Engineer: This site asks a binder to cover exposed aromatic and aliphatic side chains while accommodating the charges and open backbone around them. The target is an SRPBCC family protein from a Candidatus Bathyarchaeota archaeon.

Target sequence: MSKPQTKHNNAIRESRESCSKILIEVLSIDERDQMDHIEKTIEIKASLEKVWDLISNVERIPEWAKGYTEKETITSKQRRGKGVTTHEVGVAFGKLYEKDFTITEWVEKKKIVFESVSGWPWKGLWAMKPVKNGTMFTYAVDFELPFVVPRLKEVFRKKYEKLLEEWLQNIKTILEK

Starting two-helix minibinder: MTIRELLEEAEDEILELAERTYREYERRGVKVEASREETVRRLAEAVFDYLYRRLEEGLGLRQ

Analyst: The structures are predictions, and each substitution's effect is inferred from the modelled interface rather than measured. Each round is compared with the baseline, the best design so far. Substituted positions are the binder's, and the residues they touch are the target's.

Engineer: What does R to K at position 54 do?

Analyst: R54, in the second helix, forms a salt bridge with target E31 and rests against F147. Predicted affinity is about the same. Lysine only grazes W120 and F147, so the bridge seems dispensable. The baseline keeps arginine.

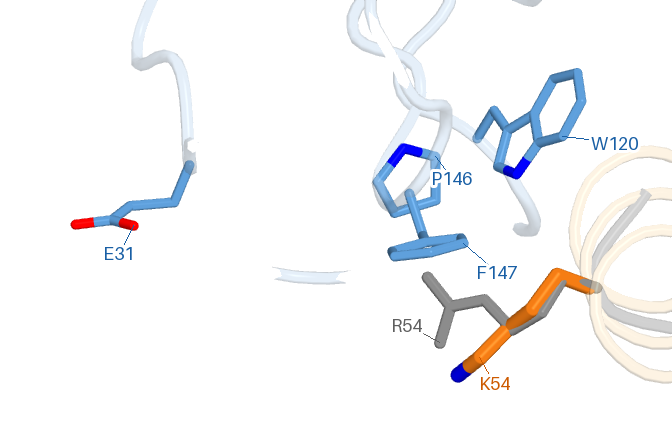
R to K at position 54, with the old side chain gray, the new one orange, and target E31, W120, P146 and F147 blue. Each close-up shows one of several predicted models, with close polar atoms joined by dashes; a bond that most other predictions lack is treated as absent in the text.

Engineer: And A to G at position 10, Y to F at 25 and R to K at 54?

Analyst: In the first helix, A10 touches target R151 and L152, and Y25 covers C19 and I22; R54 bridges to E31. The combination is expected to enhance affinity and becomes the baseline. F25 keeps the same partners, G10 and K54 make only faint contact, and binder R20 gains a bridge to target D30. Dropping the hydroxyl may suit that nonpolar patch, but neither F25 nor G10 is isolated.

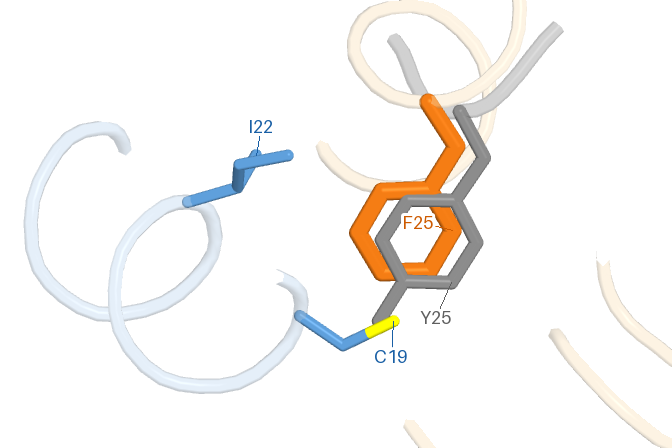
Y to F at position 25, beside target C19 and I22.

Engineer: What about E to K at position 13, E to I at 24 and G to F at 58?

Analyst: E13 touches target V149 and hydrogen-bonds to the R151 backbone, E24 touches I22, and G58 bonds backbone to backbone with W120. This round is expected to reduce affinity, so it is dropped. I24 still meets I22 and F58 reaches a hydrophobic cluster around W120, but both hydrogen bonds disappear, the binder shifts, and its bridges to R151 and D30 break. The added bulk may displace it, though lysine near R151 could also contribute.

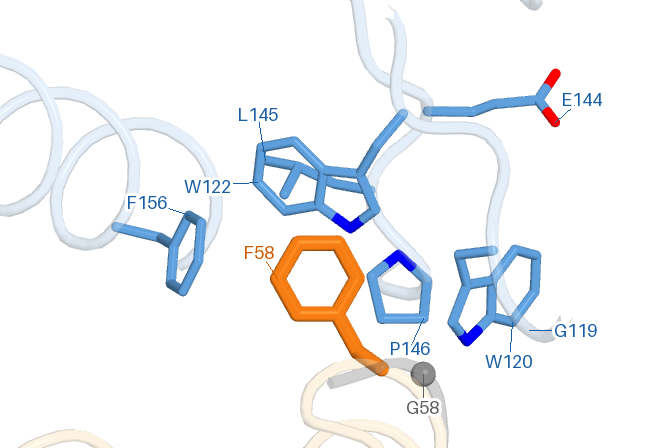
G to F at position 58, with target W120, W122, L145, P146 and F156.

Engineer: Suppose we take E to I at position 9, Y to D at 50 and G to D at 58?

Analyst: E9 pairs with target R151 and touches V155, Y50 lies against I24 and L27, and G58 bonds to W120. Reduced affinity is expected, and the baseline stands. The binder cannot be placed reliably, so its contacts offer no explanation. Putting carboxylates beside hydrophobic surfaces is one plausible cost.

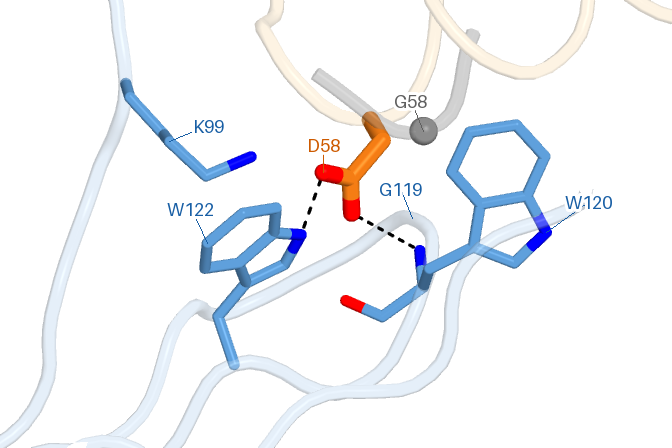
G to D at position 58, with target K99, G119, W120 and W122.

Engineer: How does L to F at position 6 fare?

Analyst: L6, early in the first helix, contacts target F93, L152 and V155. Phenylalanine is expected to enhance affinity and is carried forward. It keeps those partners and adds F147 and F156. The larger ring probably fills this aromatic pocket better, even though binder L59 and L61 lose some contacts.

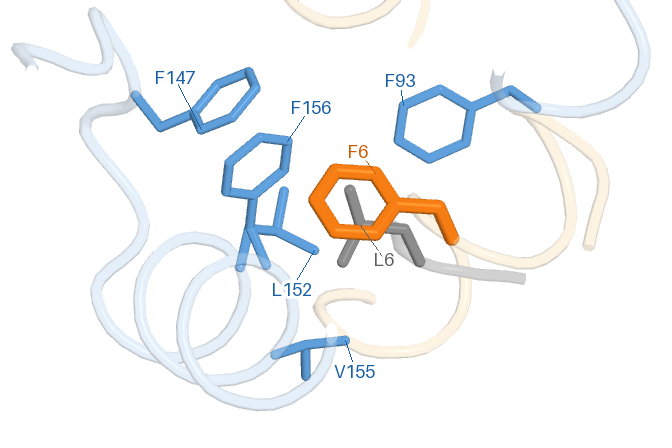
L to F at position 6, among target F93, F147, L152, V155 and F156.

Engineer: Then F to I at position 6, L to I at 7 and R to E at 20?

Analyst: F6 occupies that pocket, L7 brushes target L152, and R20 pairs with D30. These substitutions are expected to reduce affinity, and none is kept. I6 no longer reaches F147 or L152, I7 remains marginal, and E20 has no lasting partner. A less filled pocket is a likely cause, perhaps compounded by the charge reversal.

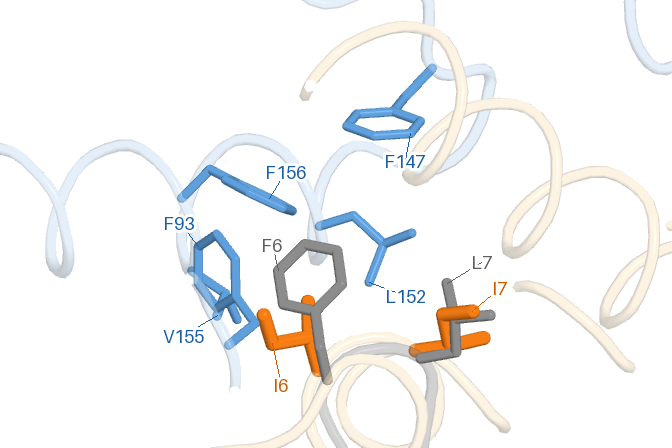
F to I at position 6 and L to I at 7, with target F93, F147, L152, V155 and F156.

Engineer: What happens with E to R at position 56?

Analyst: E56, in the second helix, forms a salt bridge with target K95. Expected affinity hardly moves, so the baseline stays. Arginine finds no consistent partner, while binder K54 gains a bridge to target E31. Either the K95 pairing contributes little or the new one compensates.

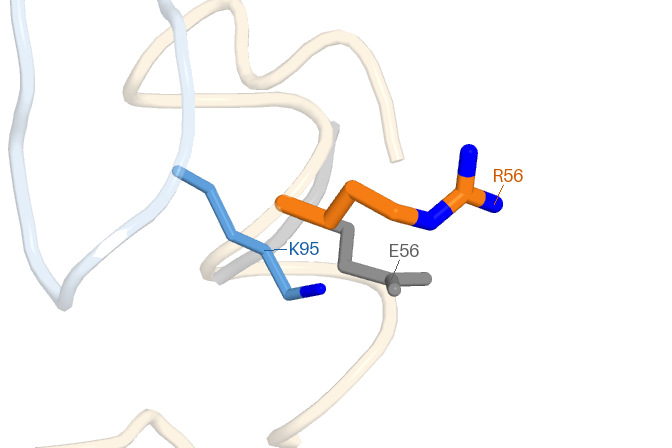
E to R at position 56, near target K95.

Engineer: And E to M at position 24?

Analyst: E24 leans on target I22. The prediction leaves affinity essentially unchanged, and glutamate remains. Methionine touches I22 too, suggesting that either side chain's carbon stretch can supply this contact.

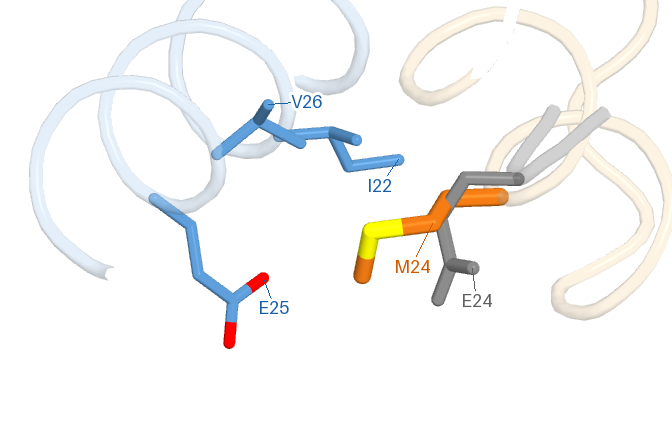
E to M at position 24, with target I22, E25 and V26.

Engineer: What of E to D at position 33?

Analyst: E33, in the connecting loop, just skims target H8. No real change in affinity is expected, and the baseline holds. Aspartate makes no persistent contact, which probably matters little at so peripheral a position.

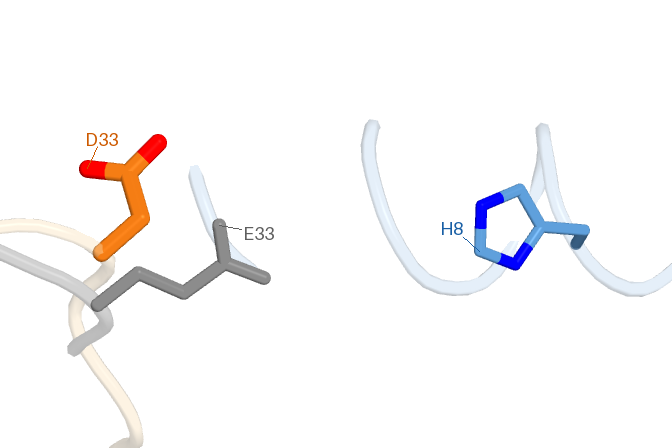
E to D at position 33, near target H8.

Engineer: How about E to D at position 56?

Analyst: The baseline glutamate pairs with target K95. Shortening it is expected to reduce affinity, so E56 stays. Aspartate preserves the bridge, but binder G60 loses its backbone hydrogen bond to target E98. Since arginine is tolerated without the bridge, the cost may come from a shorter side chain tugging the neighbouring backbone out of position.

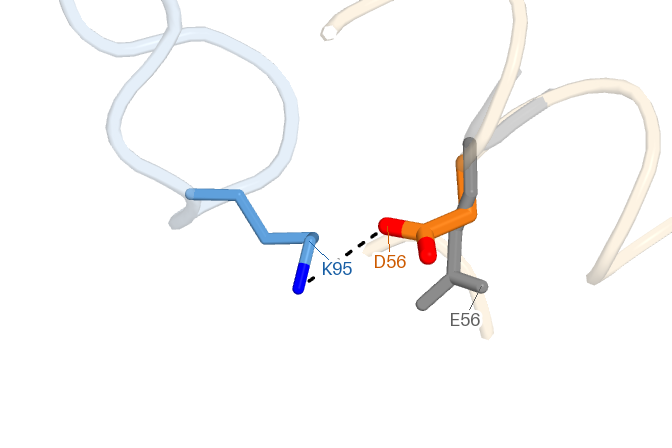
E to D at position 56, beside target K95.

Engineer: What follows from E to I at position 9, E to Y at 13 and E to Q at 24?

Analyst: E9 bridges to target R151, E13 bonds to that residue's backbone, and E24 touches I22. Predicted affinity is reduced, and the set is discarded. I9 contacts R151 without pairing charges, Y13 lies on V149 and P150 without the hydrogen bond, and Q24 retains I22. Losing the polar grip on R151 is a reasonable explanation, though the substitutions are not separated.

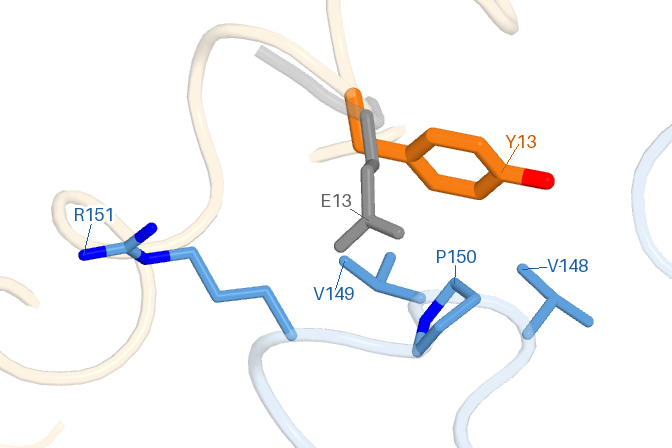
E to Y at position 13, with target V148, V149, P150 and R151.

Engineer: Consider M to Q at position 1, T to I at 2 and V to Y at 47.

Analyst: At the binder's N-terminus, M1 contacts target F93 and K159 and T2 grazes F93; V47, in the second helix, meets L27. This round is expected to reduce affinity greatly and is not kept. Q1 disengages, I2 settles against F93, and Y47 touches L23 and L27. Binder T21 and K31 also lose contact with target I22 and S15, respectively. Tyrosine may wedge the surfaces apart, or losing methionine may uncover F93.

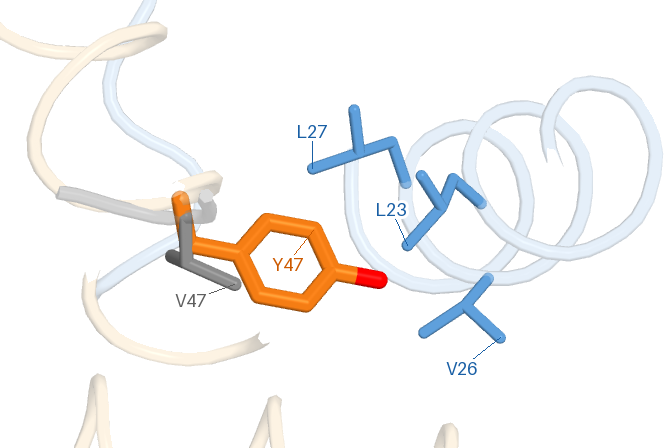
V to Y at position 47, with target L23, V26 and L27.

Engineer: And F to M at position 6, E to D at 13 and R to L at 28?

Analyst: F6 fills the aromatic pocket, E13 lies against target V149 and R151, and R28 touches I22 while pairing with E25. A large reduction in affinity is expected, leaving the baseline in place. M6 misses F147 and V155, D13 keeps the backbone hydrogen bond but loses its packing against R151, and L28 gives up the salt bridge. Losses spread along the helix probably add up.

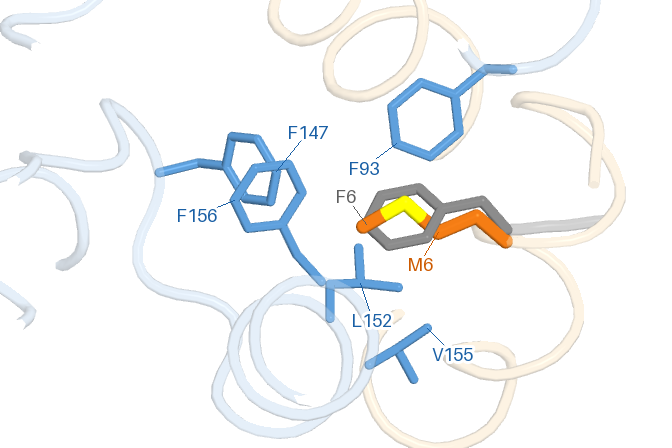
F to M at position 6, among target F93, F147, L152, V155 and F156.

Engineer: What does F to M at position 25 do?

Analyst: F25 covers target C19 and I22. Affinity is predicted to stay much the same, so phenylalanine remains. Methionine covers both as well, suggesting that this patch does not require a ring.

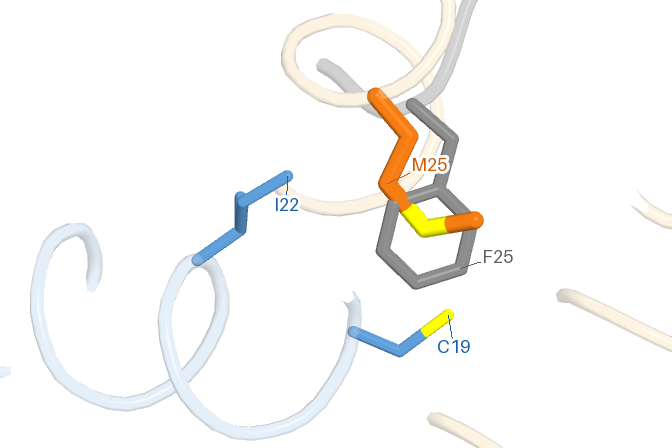
F to M at position 25, beside target C19 and I22.

Engineer: And G to I at position 60?

Analyst: G60, in the binder's tail, shares a backbone hydrogen bond with target E98. Isoleucine is expected to reduce affinity and is set aside. It touches G119, but the bond is gone. A branched residue may disfavor the backbone shape that glycine allows.

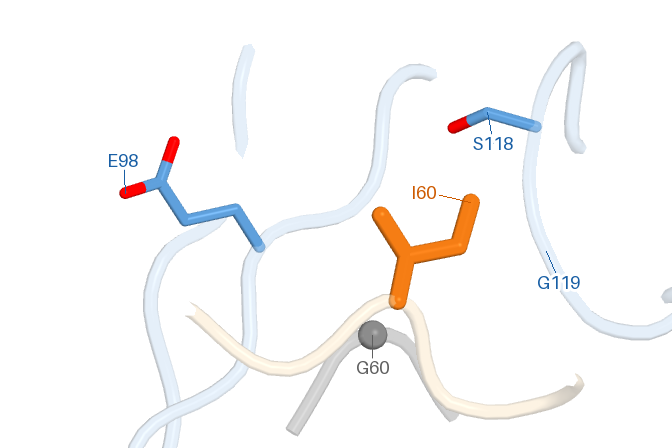
G to I at position 60, with target E98, S118 and G119.

Engineer: What about I to L at position 3, E to Q at 13 and L to M at 55?

Analyst: I3 touches target F93 and K95, E13 engages V149 and R151, and L55 contacts F93, W120 and F147. Together the substitutions are expected to enhance affinity, and all join the baseline. Each keeps its partners, Q13 preserves the bond to the R151 backbone, and L3 adds a backbone hydrogen bond with F93. That bond may help, but no single substitution can take the credit.

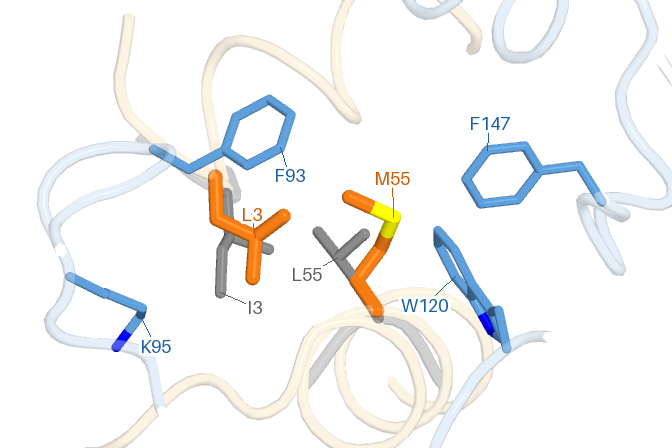
L to M at position 55 and I to L at 3, with target F93, K95, W120 and F147.

Engineer: Which design comes out best overall?

Analyst: That baseline, carrying L3, F6, G10, Q13, F25, K54 and M55. Its interface is confidently modelled, and its affinity is expected to be greatly enhanced over the start.

Final sequence: MTLREFLEEGEDQILELAERTYREFERRGVKVEASREETVRRLAEAVFDYLYRKMEEGLGLRQ

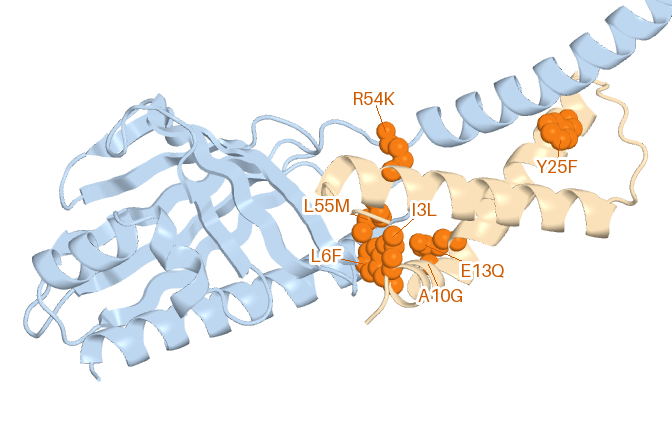
The final complex, with the target pale blue, the binder pale orange and side chains that differ from the start as orange spheres.

Engineer: So what does this target want from a binder?

Analyst: The predictions most clearly favor phenylalanine at binder position 6, in the pocket lined by target F93, F147 and F156. Binder M1, L3, M55 and L59 add hydrophobic cover around target F93. Phenylalanine or methionine suits position 25, against target C19 and I22.

They also favor preserving backbone hydrogen bonds: from binder L3 to target F93, from glutamine or glutamate at 13 to R151, and from glycines at 58 and 60 to W120 and E98. Binder E9 and R28 keep their salt bridges, though neither is varied alone, while positions 24, 33 and 54 tolerate the single substitutions tried.

The predictions argue against isoleucine at 60 and aspartate at 56. With less certainty, because the substitutions come in groups, they also disfavor smaller side chains at 6, bulk or charge at 58, tyrosine at 47 and aspartate at 50.